An exposed phenylalanine on a strand marks this site on a DUF1566 domain-containing protein from Oxalobacteraceae. The surrounding strands and loops mix aromatic and aliphatic side chains with charged ones. The binder is a 126-residue nanobody (VHH). Every structure and binding outcome here comes from prediction, and none from measurement.

Target sequence: MLLGVDGEKDQHIILLPGQATGVTWMDAIAFAVRAGGELPTRREQSLLFANLKREFEQRYYWSSEQHSALSDFAWGQSFSNGDQSIGHKGDVFRARAVRRLPI

Starting nanobody: QVQLVESGGGLVQPGGSLRLSCAASGFARAGFRIRWMGWFRQAPGQGLEAVAAILTKNDKAYYADSVKGRFTISRDNSKNTLYLQMNSLRAEDTAVYYCAALASDVDDPDDYRHYWGQGTLVTVSS

Co-folded model of the target and the binder:
């Protein structure tokens, strides 16, 4: 279990072990629940890239955030370069789960 | 080598129409398959806003609520070109419009990359 810090929310972000590959957005959410956590937010993905990049493969990972305007799309992040982009919820990315603990 | 190039922007009066084009090149040669293409826009002092997207698998189109019924996204697969037909234009549609794509590596379908064009300016003004 790996630890990160989200100072804007006064939380520790804990990266949970394991990943899913080739999962839709809904299956990614289900995976994160089974792992005992949630998908990271976009902000959390930025922090994970900055602090825990080596714990990810250099692939796209789903975030928890649906796109505000295109509701059939959700956000993800490349862990090769940290860029965030949307995917259709039926496309497949990877998933990792996090938990949050107050500081 | 991989490139998205927008065109068709300009000055138009409210209620008018414009058609934007985005030429995509080099993706297949570089070993990428485009998964979706779309249009995003940025008005002065504003963040980037999604306008419309289209899936290359089946050409299913998606629109932001602010443009539904006025804008139509389409593709010409034979020319690898994306279009945005913009009708009933309003002042709030004034923005730089960017073409965007998400593509995956043909040999490693988990390896996704996104690409952006340089943008084309649309000004809607009396």
């Amino acid at each position: 279990m790996l630890l990160g810090v989200d100072g804007e929310k006064d939380q520790h972000i804990i990266l949970l072990p394991g990943q899913a590959t080739g999962v839709t957005w809904m299956d990614a959410i289900a995976f994160a629940v089974r792992a005992g956590g949630e998908l990271p937010t976009r902000r959390e993905q930025s922090l994970l890239f900055a602090n825990l990049k080596r714990e990810f493969e250099q692939r796209y990972y789903w975030s928890s955030e649906q796109h505000s305007a295109l509701s059939d799309f959700a956000w993800g992040q490349s862990f090769s370069n940290g860029d965030q982009s949307i995917g259709h919820k039926g496309d497949v990315f990877r998933a990792r789960a996090v938990r949050r603990l107050p500081i | 080598q991989v490139q998205l190039v927008e065109s068709g922007g300009g000055l138009v009066q409210p209620g008018g129409s414009l058609r934007l084009s985005c030429a995509a090149s080099g993706f297949a040669r570089a070993g990428f398959r485009i998964r979706w293409m779309g249009w995003f826009r940025q008005a002065p002092g504003q963040g980037l806003e999604a306008v419309a997207a289209i899936l290359t698998k089946n050409d299913k189109a998606y629109y932001a609520d602010s443009v539904k019924g006025r804008f139509t996204i389409s593709r010409d697969n034979s020319k690898n070109t994306l279009y945005l037909q913009m009708n009933s234009l309003r002042a709030e549609d004034t923005a730089v419009y960017y073409c965007a794509a998400l593509a995956s590596d043909v040999d490693d379908p988990d390896d996704y990359r996104h690409y952006w064009g340089q943008g084309t300016l649309v000004t809607v003004s009396s």

Numbering runs sequentially along each chain and follows no antibody scheme. In the starting model, the nanobody's CDR1 and CDR2 loops cover target Phe73, Ile86 and His88, while its framework touches Leu70 and Ile86. CDR3 meets target Tyr60, Val92 and Phe93, along with Arg59 and Arg94. Each candidate is made from the incumbent, the best design so far, and is compared with it.

## Candidate 1: W36M/D110K

With W36M/D110K, predicted binding deteriorates sharply relative to the incumbent. Binder Trp36 in CDR1 rests against target Phe73 and Ile86 and hydrogen-bonds to the Ile86 backbone. Binder Asp110 in CDR3 touches target Arg59 and forms a salt bridge with Arg94. The variant has no reliable pose, and the loss cannot be divided between its edits.

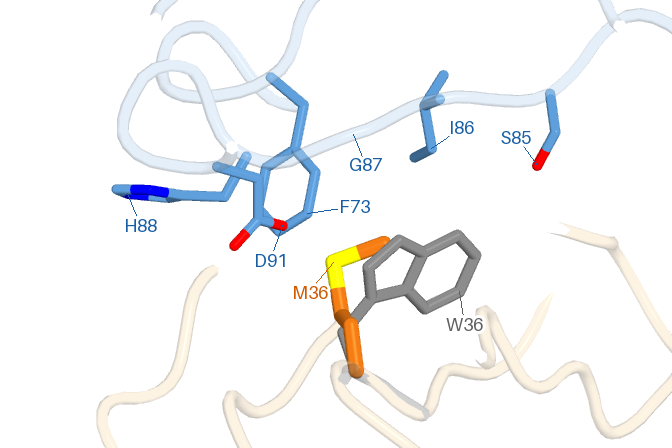
W36M, laid onto the earlier design's pose, near target Phe73 and Ile86, with the old side chain gray, the new one orange and target residues blue. Only one of the repeated predictions is pictured each time, with dashes for its possible hydrogen bonds; the description keeps to bonds found in a majority of the models.

## Candidate 2: Y62L

Modelled binding by the Y62L variant trails that of the incumbent. Binder Tyr62 in CDR2 lies against target Asp72, Phe73 and His88 and hydrogen-bonds to His88. Leucine offers neither a flat ring nor a hydroxyl, which probably explains the drop, although its own contacts are uncertain.

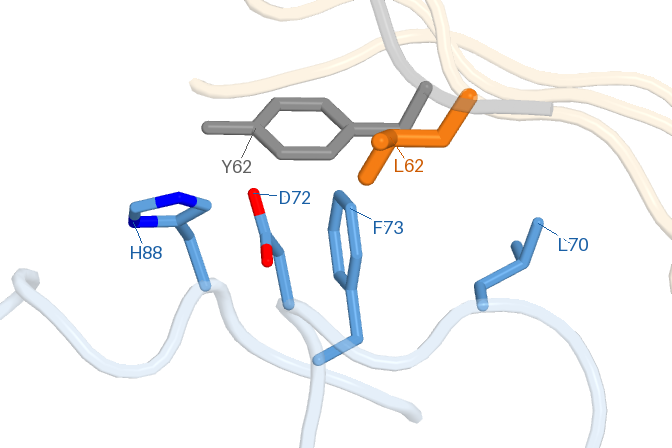
Y62L beside target Leu70, Asp72, Phe73 and His88.

## Candidate 3: W36Y

The W36Y nanobody is predicted to bind far more weakly than the incumbent, and it cannot be placed on the target with confidence. Aromatic character alone is evidently insufficient here. Tyrosine likely cannot reproduce the way the larger indole covers target Phe73 and Ile86 while offering its NH to the backbone.

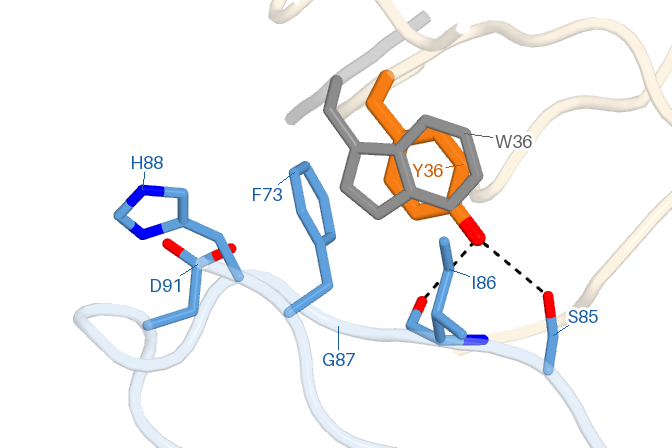
W36Y with target Phe73, Ile86 and their neighbours.

## Candidate 4: L55S

The complex with the L55S variant is expected to hold less tightly than the incumbent's. Binder Leu55 in CDR2 leans on target His88. No dependable pose emerges for the variant, but a short, polar serine would plausibly leave that ring less covered.

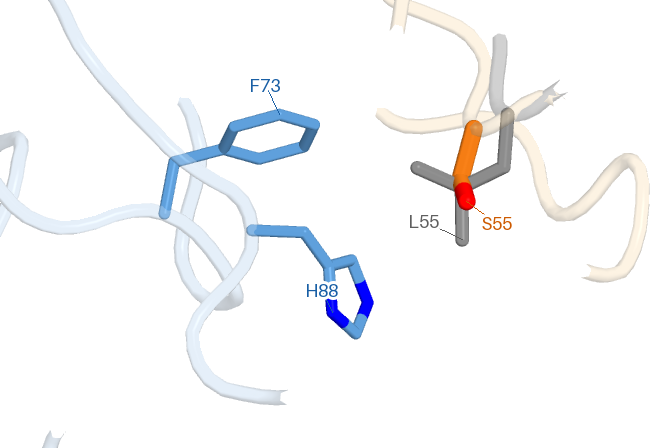
L55S near target Phe73 and His88.

## Candidate 5: W36D/H114S

For W36D/H114S, computed binding falls far below the incumbent's, leaving no trustworthy pose. Aspartate puts a small, charged group where binder Trp36 meets a hydrophobic surface. Serine replaces His114 in CDR3, which hydrogen-bonds to target Tyr60 and touches Ser85. Losing the tryptophan could be enough, given W36Y, but the effect of H114S is not isolated.

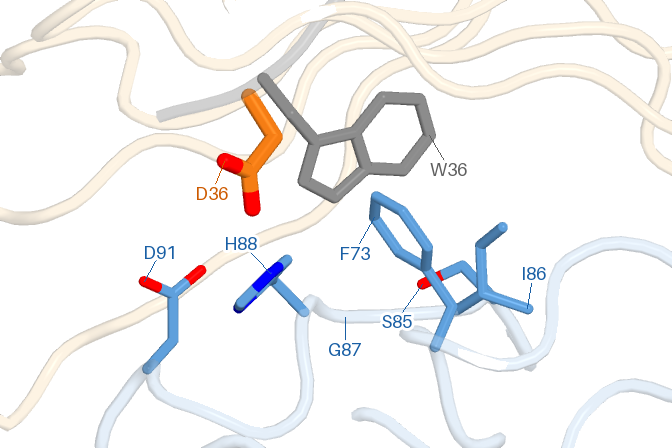
W36D with target Phe73, Ser85, Ile86 and His88.

## Candidate 6: L102T/Y112I

Predicted binding by L102T/Y112I falls short of the incumbent's. In the binder's CDR3, Leu102 touches target Phe93, while Tyr112 sits against target Tyr60, Val92 and Phe93 and hydrogen-bonds to the Val92 backbone. Both replacements are smaller and branch near the backbone, so they may fill this patch poorly. The pose is uncertain, and either edit could be responsible.

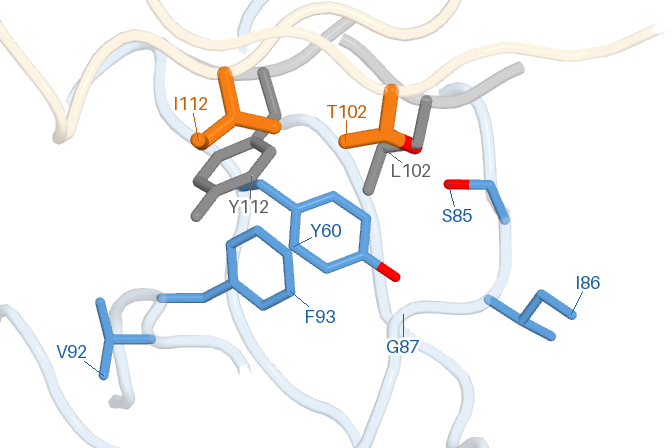
L102T/Y112I among target Tyr60, Val92 and Phe93.

## Candidate 7: D110Y

The D110Y nanobody is computed to bind much more weakly than the incumbent, and its placement is unresolved. The edit removes the salt bridge to target Arg94 and introduces a bulky ring. Crowding is a plausible cause, but a change in both size and charge cannot show which matters more.

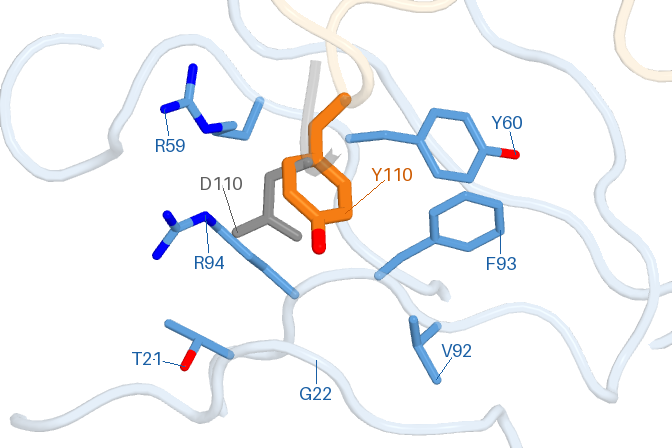
D110Y near target Arg59, Val92 and Arg94.

## Candidate 8: Y62V/D110Y

The Y62V/D110Y complex is predicted to be far looser than the incumbent's, with no settled geometry. Valine gives up the ring and hydroxyl that binder Tyr62 presents to target Phe73 and His88. Because D110Y is already very costly alone, the pair shows only that valine does not rescue it.

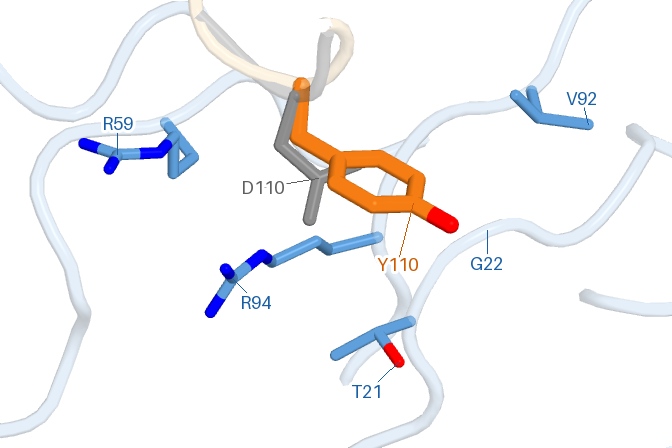
D110Y, laid onto the earlier design's pose, near target Arg59, Val92 and Arg94.

## Candidate 9: R29F

With R29F, modelled binding deteriorates relative to the incumbent. Binder Arg29 in CDR1 has no consistent contact with the target, and the phenylalanine variant yields no reliable pose. The contacts do not explain this loss.

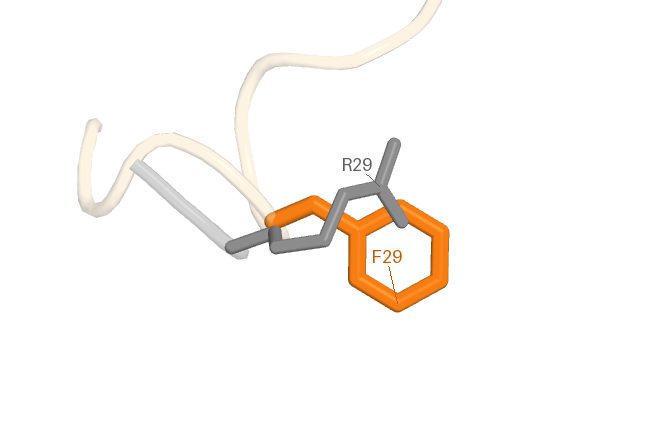
R29F, with no target residue close enough to be drawn.

## Candidate 10: L102E/D110N

Expected binding by L102E/D110N lags far behind the incumbent's. Glutamate brings a charge to the binder position facing target Phe93, while asparagine removes the charge that pairs with target Arg94. Burying a carboxylate against a hydrophobic ring is usually costly, but with paired edits and an uncertain pose the cause stays open. The starting design remains the incumbent.

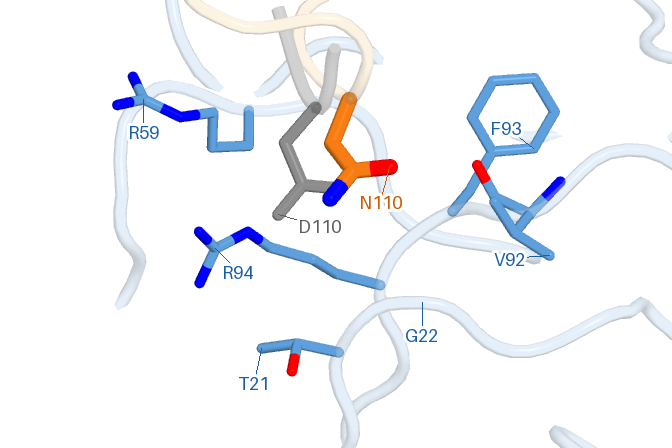
D110N near target Arg59, Phe93 and Arg94.

## Candidate 11: H114R

The H114R nanobody is predicted to bind far more strongly than the incumbent. In CDR3, binder His114 hydrogen-bonds to target Tyr60 and touches Ser85. Arginine gives up that hydrogen bond, keeps Ser85, forms a salt bridge with target Asp83 and hydrogen-bonds to the Gln84 backbone. Elsewhere, binder Tyr62 gains contact with target Ser71.

Arginine's length and positively charged tip seem well suited to this strand, where it can engage an acid and the backbone together. H114R is carried forward.

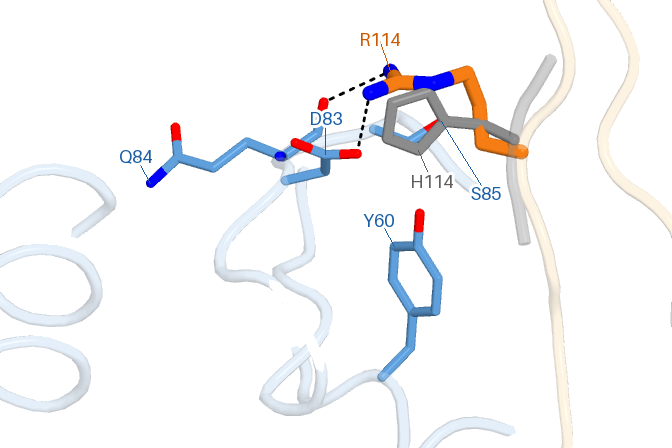
H114R with target Tyr60, Asp83, Gln84 and Ser85.

## Candidate 12: D111N

The D111N complex is modelled as about as tight as the incumbent's. Binder residue 111 in CDR3 rests against target Arg59 as either aspartate or asparagine. Neither forms a salt bridge, which suggests that the charge contributes little despite the nearby arginine. The edit is not kept.

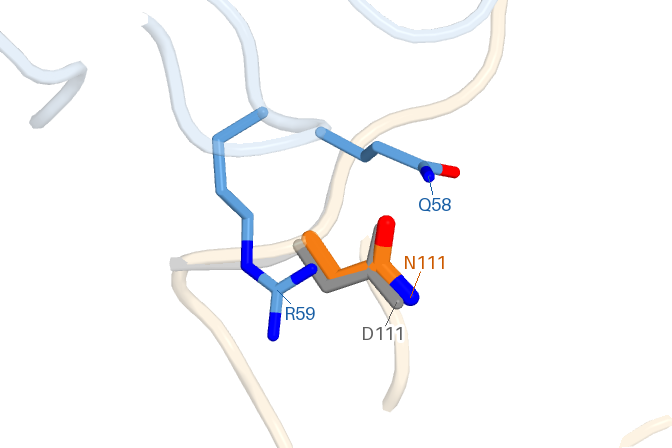
D111N beside target Gln58 and Arg59.

## Candidate 13: D110T/Y112M

With D110T/Y112M, predicted binding improves on the incumbent's. Binder Thr110 trades the salt bridge with target Arg94 for contact with Val92. Binder Met112 retains target Tyr60 and Phe93 but loses the tyrosine's packing and backbone hydrogen bond at Val92. Binder Pro109 now touches that valine too.

Better nonpolar packing may outweigh the lost polar bonds, which must compete with water at a protein surface. Neither edit can be credited alone, and both join H114R in the incumbent.

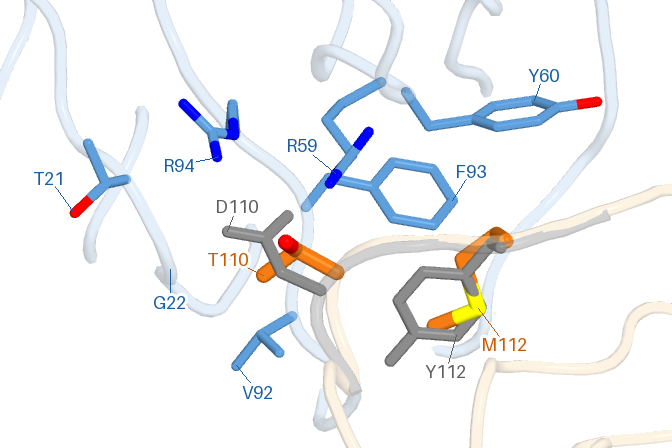
D110T/Y112M with target Tyr60, Val92, Phe93 and Arg94.

## Candidate 14: K60S

Computed binding by the K60S variant trails that of the incumbent. In the incumbent, binder Lys60 in CDR2 forms a salt bridge with target Asp72, whereas serine makes no lasting contact. Binder Tyr62 also loses its contact with target Ser71 and its hydrogen bond to Asp72. The lysine may therefore help seat its neighbour against this target loop, and it stays.

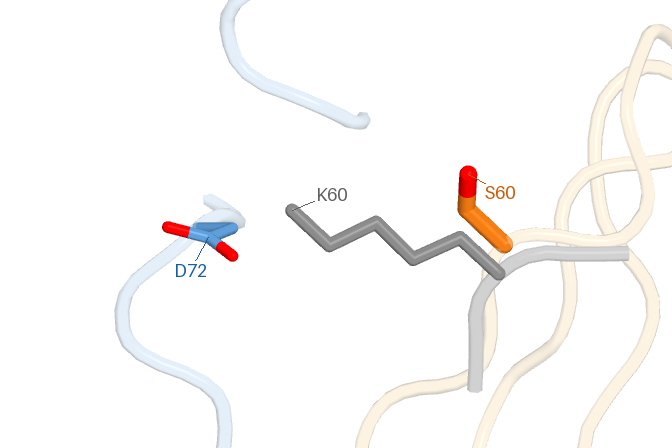
K60S near target Asp72.

## Candidate 15: W36Y/L102R

The W36Y/L102R nanobody is expected to bind far more weakly than the incumbent, and no credible pose results. It repeats the unfavorable tyrosine opposite target Phe73 and Ile86, and swaps the leucine facing target Phe93 for a long, charged side chain. Both hydrophobic contacts may suffer, although arginine's share of the loss is unknown.

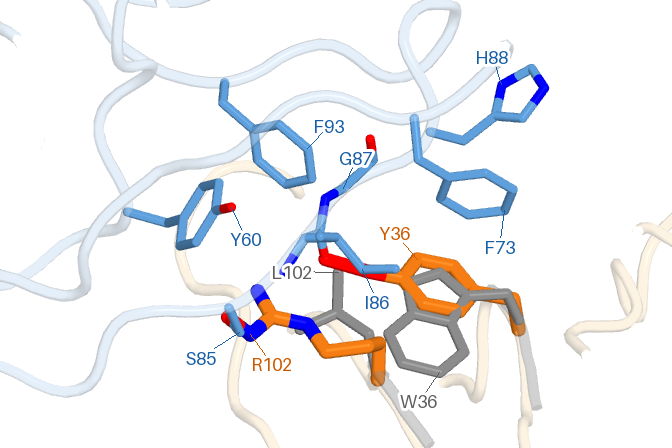
W36Y/L102R with target Phe73, Ile86 and Phe93.

## Candidate 16: T110K

The T110K complex is predicted to hold much less tightly than the incumbent's. Binder Thr110 touches target Val92, but lysine reaches instead to Thr21, Gly22 and Arg94, bringing its positive charge close to the arginine's. Binder Pro109 also loses contact with target Val92. Repulsion and disturbed packing probably both contribute, and the result agrees with D110Y in suggesting that large side chains fit poorly here.

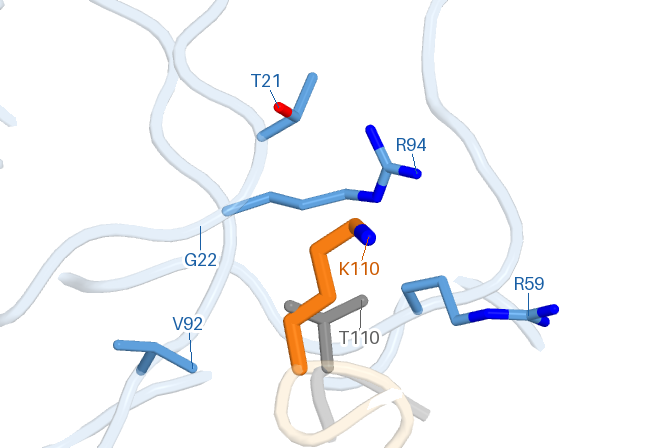
T110K near target Thr21, Gly22, Val92 and Arg94.

## Candidate 17: R114L

With R114L, modelled binding deteriorates steeply relative to the incumbent. The binder's leucine only grazes target Tyr60 and Ser85, and it can form neither the salt bridge to Asp83 nor the hydrogen bond to the Gln84 backbone. Together with the histidine comparison, this points to a need for reach and positive charge at position 114. Arginine stays.

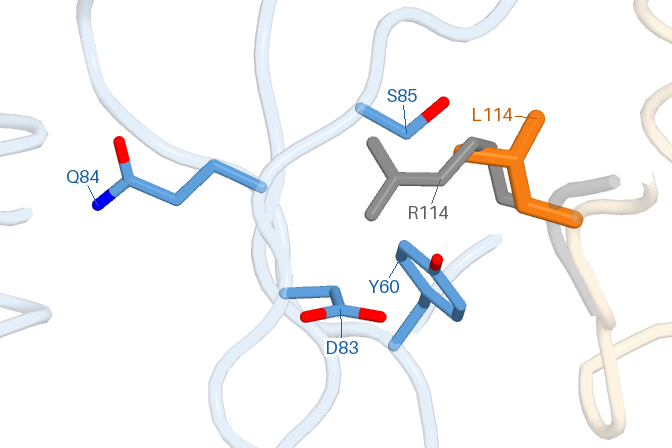
R114L with target Tyr60, Asp83, Gln84 and Ser85.

## What the target wants

The best design overall is candidate 13, which carries D110T/Y112M/H114R and is predicted to bind far better than the start.

Final nanobody: QVQLVESGGGLVQPGGSLRLSCAASGFARAGFRIRWMGWFRQAPGQGLEAVAAILTKNDKAYYADSVKGRFTISRDNSKNTLYLQMNSLRAEDTAVYYCAALASDVDDPTDMRRYWGQGTLVTVSS

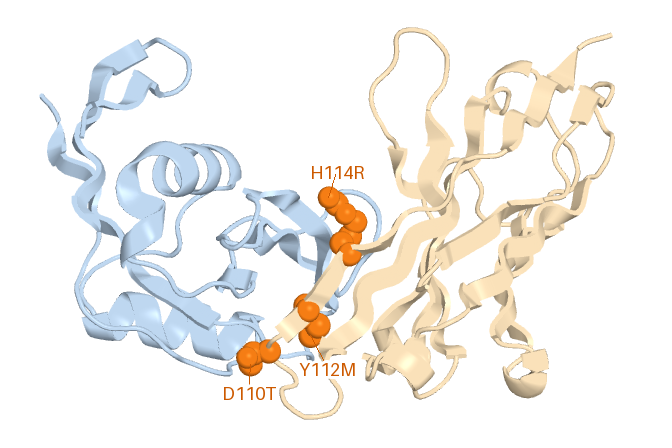
The whole final complex, with the target pale blue, the binder pale orange and the side chains that differ from the start as orange spheres.

In this confidently modelled interface, the predictions favor hydrophobic packing supported by well-placed charges. Binder Trp36 covers target Phe73 and Ile86, Leu55 meets His88, and Tyr62 supplies both a ring and hydrogen bonds to target Asp72 and His88. In CDR3, the favored combination is Leu102 and Met112 against target Phe93, with Pro109 and a compact Thr110 against Val92.

Among charges, the clearest preference is for binder Arg114 opposite target Asp83, followed by Lys60 opposite Asp72. Binder Arg35 and Asp108 also pair with target Asp91 and Arg59, respectively, although no edit tests them. Binder position 111 accepts either aspartate or asparagine.

The predictions argue against replacing binder Trp36, even with tyrosine, shrinking Leu55 or Tyr62, or placing a bulky or positive side chain at 110. They also prefer arginine to phenylalanine at 29, for reasons that remain unclear. Polar or charged residues at 102 look unfavorable too, though that evidence comes only from paired edits.